# Reading an Antibody Interface on a Mixed-Charge Surface: UPF0102 Protein CVV03_03100

The target is UPF0102 protein CVV03_03100 from Bacillota, and the binder is an antibody Fv, a heavy and a light variable domain. The site poses a mixed chemical problem. A helical stretch presents an acid between two lysines, with small polar and greasy residues nearby. Beside it lie a polar loop and a strand whose backbone can pair with the binder. A good binder must therefore match charges of both signs, cover greasy patches and satisfy exposed backbone. Everything below, structures and outcomes alike, is a computed prediction; no binding was measured in the laboratory.

Target sequence: MAISVVFNLNNRFNNRELGALGENLVISILKEKGCAILRQNFRSRYGEIDIVAKDRGSIVFIEVKTRKSTRYGTPEEAVDLRKQKQLRLMALHYLSKHFTPSAGYRFDVYSILLNKDNQPESIKVLENCF

Starting design, heavy and light chains: VH: QVQLQQSDAELVKPGASVKISCKASGYNFTVRFIHWVKQKPEQGLEWIGYISLNNGRTKYNEKFKGKATLTADKSSSTAYMQLNSLTSEDSAVYFCKMLIPGYWGQGTTLTVSS VL: DIVMTQSQKFMSTSLGNRVSVTCKASQNIGNFLAWFQQKPGQSPKTLIYSASRRHSGVPDRFTGSGSGTDFTLTINNVQSEDLAEYFCQQQDSAPFTFGGGTKLEIK

Predicted complex (target, then binder):
Amino acid sequence: MAISVVFNLNNRFNNRELGALGENLVISILKEKGCAILRQNFRSRYGEIDIVAKDRGSIVFIEVKTRKSTRYGTPEEAVDLRKQKQLRLMALHYLSKHFTPSAGYRFDVYSILLNKDNQPESIKVLENCF
Amino acid sequence: QVQLQQSDAELVKPGASVKISCKASGYNFTVRFIHWVKQKPEQGLEWIGYISLNNGRTKYNEKFKGKATLTADKSSSTAYMQLNSLTSEDSAVYFCKMLIPGYWGQGTTLTVSS
Amino acid sequence: DIVMTQSQKFMSTSLGNRVSVTCKASQNIGNFLAWFQQKPGQSPKTLIYSASRRHSGVPDRFTGSGSGTDFTLTINNVQSEDLAEYFCQQQDSAPFTFGGGTKLEIK
Repeated sequence: MAISVVFNLNNRFNNRELGALGENLVISILKEKGCAILRQNFRSRYGEIDIVAKDRGSIVFIEVKTRKSTRYGTPEEAVDLRKQKQLRLMALHYLSKHFTPSAGYRFDVYSILLNKDNQPESIKVLENCF
Repeated sequence: QVQLQQSDAELVKPGASVKISCKASGYNFTVRFIHWVKQKPEQGLEWIGYISLNNGRTKYNEKFKGKATLTADKSSSTAYMQLNSLTSEDSAVYFCKMLIPGYWGQGTTLTVSS
Repeated sequence: DIVMTQSQKFMSTSLGNRVSVTCKASQNIGNFLAWFQQKPGQSPKTLIYSASRRHSGVPDRFTGSGSGTDFTLTINNVQSEDLAEYFCQQQDSAPFTFGGGTKLEIK
């Protein structure tokens, strides 16, 4: 019981910490691009969107995938269809509350691979990918 | 490992132009920004601007508009900064850098002297 | 433009001491703040990014803290090789401005 709980808490903290680092790196990239950050970690009954940003005339809904470099070497992961549907529902929910004009929108995926020192080894952006 | 290699030091006369290069290697990024920074002796650091190695888009500090022109060659992963109408105020060490990850070039010393 | 202020231009300390270098932003920049070390005759080297995260190869005795407008670089157990100038830079929005620097002398 106690050992299992400690192990699960350690794994959860590590994953949250990697996720937070990854999101912070993506926000830094978006700021370099001149994007406005509208929301971080937007939650609803449909799920969660990692980052909502504005890129010129478009609202961008962003999924951030962060992992440590491993010997397996997989470079990126596609967002599965179930997650895509969830993200679309979340986006419709956000847009209905916050925008009524003909704002364009898209979904981007940032795939971040960190080395052992938590430095980015690879950053891939899949724009408008669903 | 990311490396930013800059061109050699330059000694030039007032009124001339100079073009400094910064070659980036050792990374796997689809979004690549090269920033340029000026440091005069005994003075602070000034951000000049950036260029995207992917699509050539630039952003300039207003102070350097007209003085600096940033260009890039995507195929060689090389950024360039041209400085025009040189005066002694342009004598400085110029660095290229990335913000993410936070790597710096070795610097290029520019001396503008009659 | 976001003004970055390092109020102390010079600091002096002894080996083994703890020293803190401060940096203040003219507006809220979240944690989008980096710290750099520049030794005499060298290019700058990144110490800290995202206010508190150490860059690769940076010793544990360097720590960053703060968010919003007030930031601190703390150097514990100061070593002779820490003789340098220390700069902050906000990385929140262009122009990505630097602090004026703090020169650390070791006696």

Residues are numbered sequentially along each chain as shown, not by an antibody scheme. Target residues are labelled as such; all others carry "heavy" or "light".

In the starting model, heavy CDR-H1 ran along target strand residues S122 to V125, while heavy F33, H35, Y50 and L99 gathered around target E32. On the light side, D92 faced target K31, F32 covered the helix, and CDR-L2 met the loop around target Q119. Each variant below changed one residue of the current lead, which at first was this starting design.

## 1. Heavy F33→R

Heavy F33 sits in CDR-H1, where its ring packed against target E32 and K33. The mutation put a long, positively charged side chain there. The variant came out far behind in the prediction, so the starting design remained the current lead. The model could not place R33 with confidence, so its new contacts are unknown. A likely reason is that the site lost an aromatic surface and gained a positive charge near target K33, even though E32 was also close.

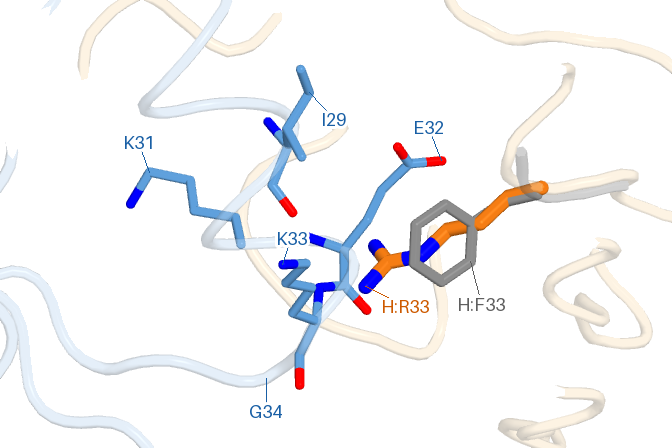
Heavy F33 (gray) and R33 (orange), laid onto the earlier design's pose, with target residues including E32 and K33 in blue. Only one of the repeated predictions is pictured each time, with dashes for its possible hydrogen bonds; the discussion ignores those that don't recur across predictions.

## 2. Heavy L99→N

Heavy L99, in CDR-H3, packed on target E32, presumably through the carbon part of that side chain. The mutation exchanged a greasy side chain for a polar amide of similar size. In the prediction this variant came out behind, and the lead did not change. N99 had no reliably modelled position. The loss of greasy surface probably mattered, with no dependable polar contact seen to replace it.

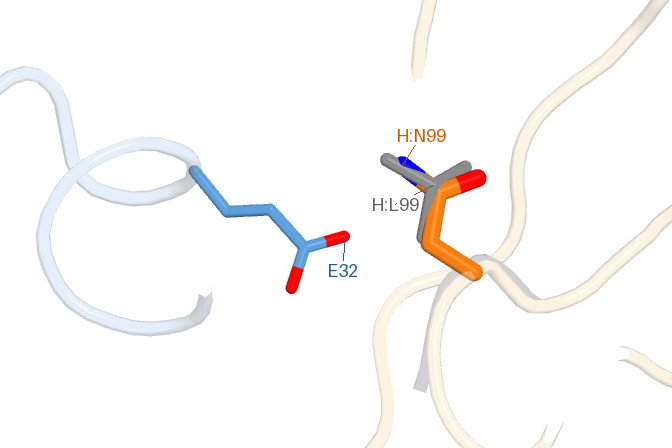
Heavy L99→N, laid onto the earlier design's pose, with target E32.

## 3. Heavy H35→R

Heavy H35, also in CDR-H1, both hydrogen-bonded to target E32 and packed on it. On charge alone, arginine looks like a natural partner for an acid. The prediction nevertheless put the variant far behind, and the starting design stayed in the lead. No trustworthy placement of R35 emerged. Size is a plausible culprit: arginine is longer than histidine and may not fit where histidine did.

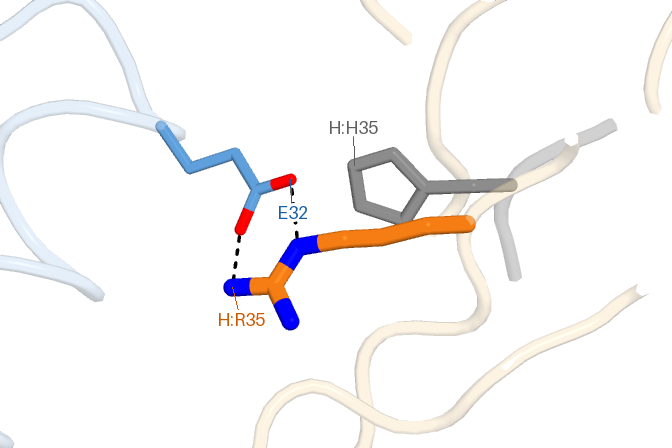
Heavy H35→R beside target E32.

## 4. Heavy F29→T

Heavy F29, in CDR-H1, packed on target P120, S122 and I123. Threonine is smaller and carries a hydroxyl. The variant came out level with the lead in the prediction and was not carried forward. T29 hydrogen-bonded to target S122, but backbone hydrogen bonds from neighbouring heavy N28 and T30 to the strand disappeared from the model. The new polar contact may have offset the lost packing and pairing.

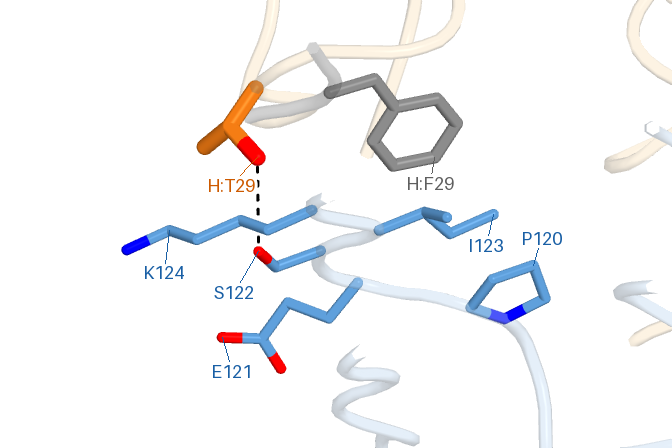
Heavy F29→T, with target residues including P120, S122 and I123.

## 5. Light R53→M

Light R53, in CDR-L2, packed on target L21. The mutation removed a positive charge and left a flexible, greasy side chain. This variant came out ahead in the prediction and became the current lead. M53 packed on target F7 and F13 as well as L21. All three are greasy, so an uncharged, greasy partner probably suits them better than arginine.

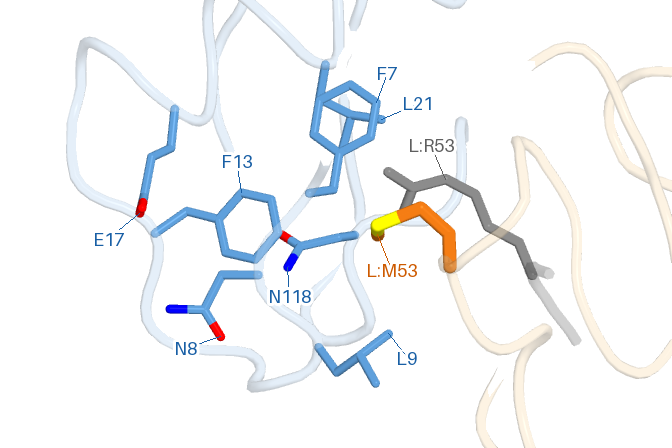
Light R53→M, with target residues including F7, F13 and L21.

## 6. Heavy F29→Y

With light M53 in place, heavy position 29 was changed again. F29 still packed on target P120, S122 and I123, and tyrosine kept the ring while adding a hydroxyl. The prediction separated the two designs hardly at all, so the lead kept F29. Y29 packed only on I123 in this model, and heavy N28 lost its backbone hydrogen bond to target S122. The retained ring may explain why the change cost so little.

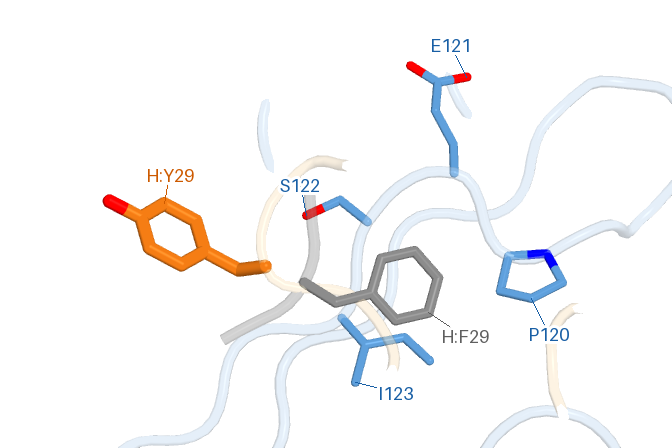
Heavy F29→Y in the light M53 background, with target residues including P120, S122 and I123.

## 7. Light Q91→H

Light Q91, in CDR-L3, made only marginal contact with target K31. Histidine brought an aromatic ring that can also form hydrogen bonds. Here the variant came out ahead in the prediction, and it replaced the lead, which now carried light M53 and H91. Yet H91 itself only grazed target S28 and K31. Neighbouring light D92 gained packing on K31, while light F32 lost packing on target N24 and light Y49 lost a hydrogen bond to the backbone of target N118. These mixed changes do not clearly explain the gain.

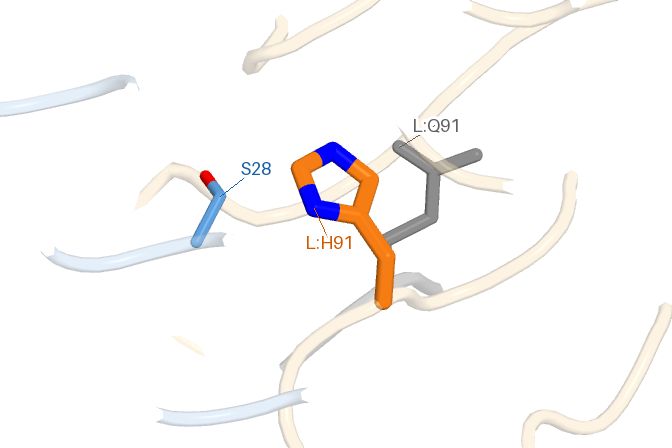
Light Q91→H near target S28.

## 8. Light Y49→H

Light Y49 is a framework residue beside CDR-L2, and in the lead it packed on target Q119. Histidine is smaller but still aromatic and polar. The variant finished level in the prediction, leaving the lead as it was. H49 hydrogen-bonded to Q119 instead of packing on it. One polar contact with a polar residue may simply have stood in for the other contact.

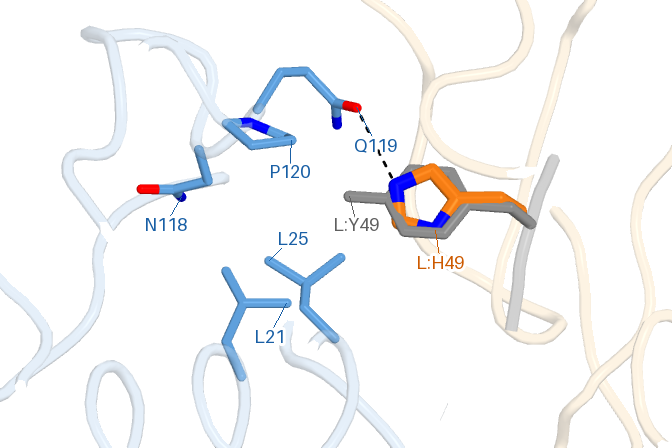
Light Y49→H, with target residues including N118 and Q119.

## 9. Light F32→W

Light F32, in CDR-L1, packed on target I27, S28 and K31. Tryptophan is also aromatic but considerably larger. Predicted binding came out far behind, and F32 stayed. The model gave no dependable position for W32. Because the aromatic character was preserved, excess size is the likeliest problem.

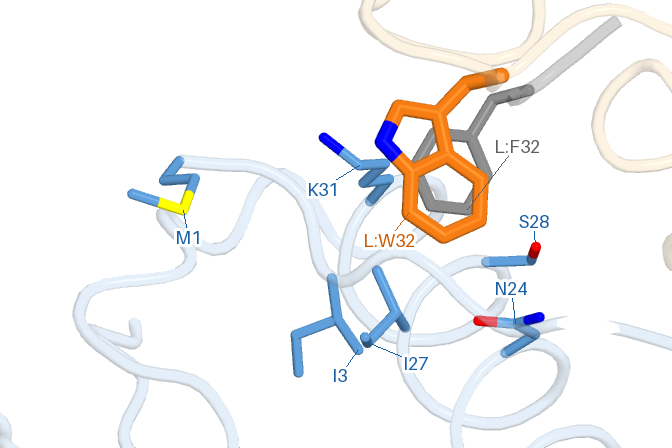
Light F32→W, with target residues including I27, S28 and K31.

## 10. Light F32→Y

The same light F32, with the same contacts, was next changed to tyrosine, which adds only a hydroxyl. This variant too came out behind in the prediction, though not as far as the tryptophan version, and the lead held. Y32 gained a hydrogen bond to target N24 and kept packing on I27 and K31, but lost S28; light D92 also stopped packing on K31. The polar group may fit poorly at a position that otherwise works by packing.

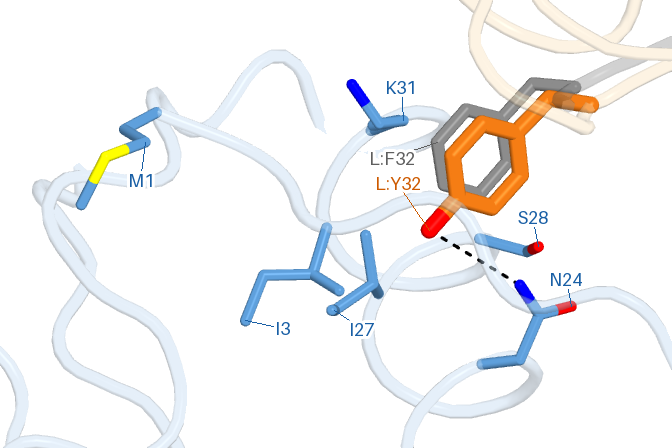
Light F32→Y, with target residues including N24, I27, S28 and K31.

## 11. Heavy P101→F

Heavy P101, in CDR-H3, packed on target P120. Phenylalanine offered a much larger greasy surface. The prediction placed the variant behind, and P101 was kept. F101 touched both P120 and target L25, and heavy V31 gained packing on target I29, while light D92 lost its packing on K31. More greasy contact did not bring a better result; the bulkier ring may have disturbed the fit elsewhere.

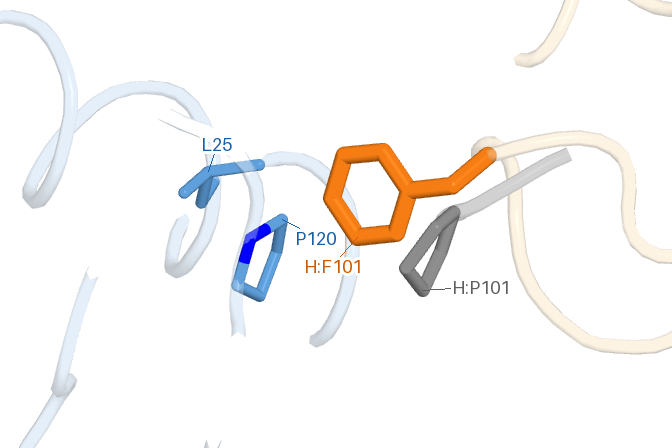
Heavy P101→F, with target L25 and P120.

## 12. Heavy R57→K

Heavy R57, in CDR-H2, sat near target R56, an unfavourable pairing of like charges. Lysine kept the positive charge in a different shape. Neither design had a clear edge in the prediction, so the lead was unchanged. K57 brushed target K33, another positive residue. Since the charge was the same, little may have changed in substance.

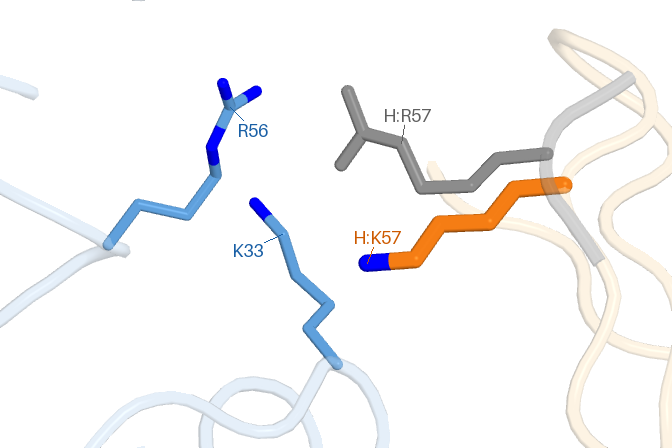
Heavy R57→K, with target K33 and R56.

## 13. Light D92→Q

Light D92, in CDR-L3, formed a salt bridge with target K31 and packed on it. Glutamine is polar but uncharged. The variant came out far behind in the prediction, and D92 remained in the lead. Q92 could not be positioned with confidence. Loss of the negative charge opposite a lysine is the simplest explanation.

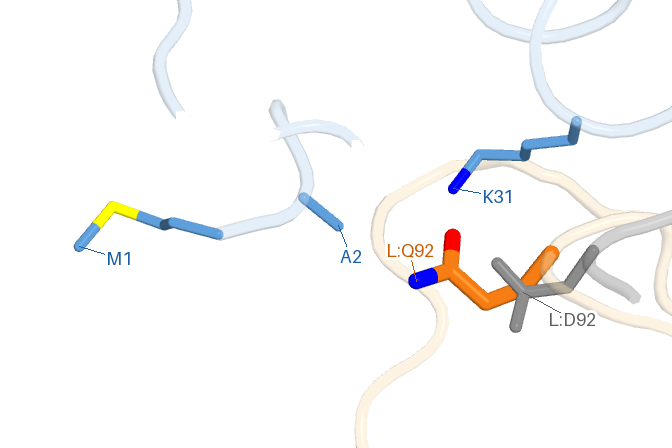
Light D92→Q, with target residues including K31.

## 14. Heavy V31→G

Heavy V31, in CDR-H1, packed on target V125. Glycine removed the side chain altogether. Even so, the variant came out level in the prediction, and the lead stood. G31 had no steady contact with the target, and heavy T30 lost several contacts with the strand. In exchange, heavy R32 formed a salt bridge with target E32, and light F96 packed on E32. Those gains may have balanced the losses.

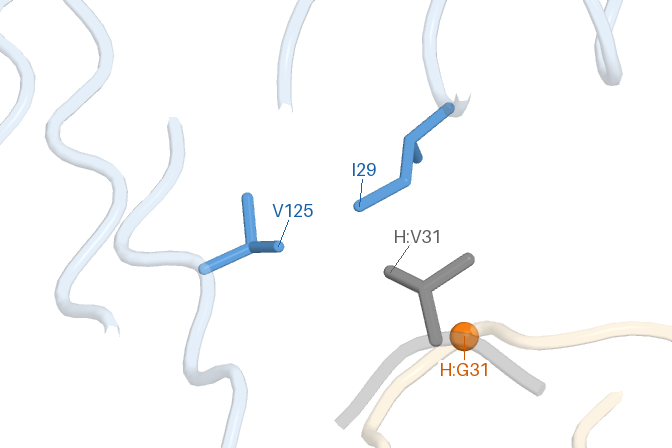
Heavy V31→G, with target I29 and V125.

## 15. Light R54→D

Light R54, in CDR-L2, met target Q119 through a backbone hydrogen bond. Aspartate reversed the side chain's charge. The variant came out behind in the prediction, so R54 stayed. D54 kept the same backbone hydrogen bond, so the listed contacts do not explain the drop. The charge reversal is the obvious suspect, but no contact confirms it.

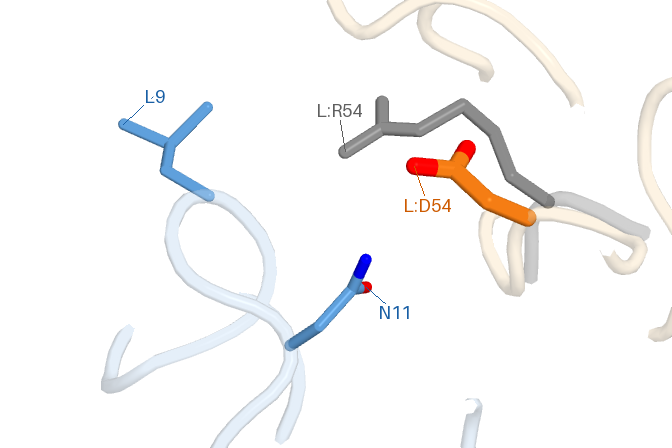
Light R54→D, with target L9 and N11.

## 16. Heavy F29→Y, with light H91 present

This mutation had been examined before light H91 joined the lead. F29 again packed on target P120, S122 and I123. This time the variant came out ahead in the prediction and became the lead. Y29 kept all three packing contacts, and its side chain added a hydrogen bond to the backbone of P120. That bond may account for the gain, but the earlier level result shows that the benefit depends on the background or lies near the limit of what the prediction can resolve.

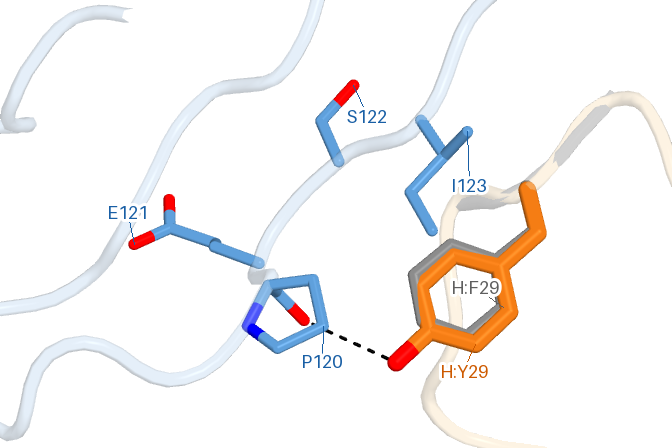
Heavy F29→Y in the light M53/H91 background, with target residues including P120, S122 and I123.

## The final design

The overall best design carried heavy F29→Y and light R53→M/Q91→H. It was predicted to be far better than the start, with moderate confidence in its modelled interface.

Final design, heavy and light chains: VH: QVQLQQSDAELVKPGASVKISCKASGYNYTVRFIHWVKQKPEQGLEWIGYISLNNGRTKYNEKFKGKATLTADKSSSTAYMQLNSLTSEDSAVYFCKMLIPGYWGQGTTLTVSS VL: DIVMTQSQKFMSTSLGNRVSVTCKASQNIGNFLAWFQQKPGQSPKTLIYSASMRHSGVPDRFTGSGSGTDFTLTINNVQSEDLAEYFCQQHDSAPFTFGGGTKLEIK

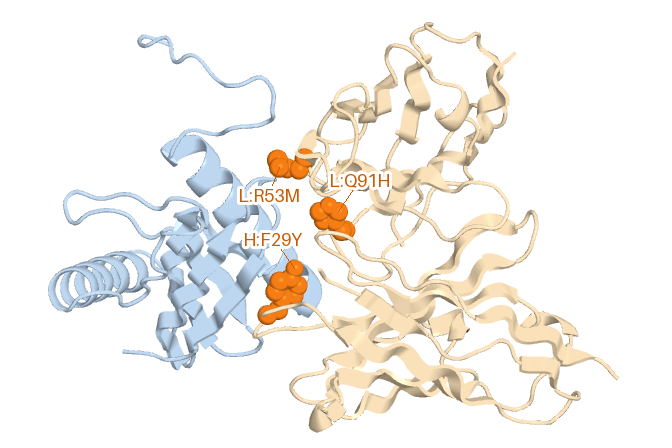
The whole final complex, target pale blue and binder pale orange, with heavy Y29, light M53 and light H91 as orange spheres.

## What this target wants from a binder

The predictions favor an acid at light 92 to answer target K31, and a phenylalanine at light 32, where both a larger ring and an added hydroxyl lost ground. Around target E32, they favor keeping heavy F33, H35 and L99. Arginine fared badly at both 33 and 35, so an acid on the target is not an open invitation to any positive side chain.

Near target L21, a greasy side chain at light 53 looks better than arginine. Light H91 is also favored, though its contacts do not say why. At heavy 29, tyrosine is a reasonable but background-dependent choice, and threonine was tolerated in the starting design. Heavy 31, heavy 57 and light 49 tolerated the single changes tried.

What to avoid, on this evidence, is bulk at light 32 or heavy 101, loss of the acid at light 92, and an acid at light 54. The broader lesson is to match charge, size and polarity together: a side chain that suits its nearest neighbour on one count can still fail on another.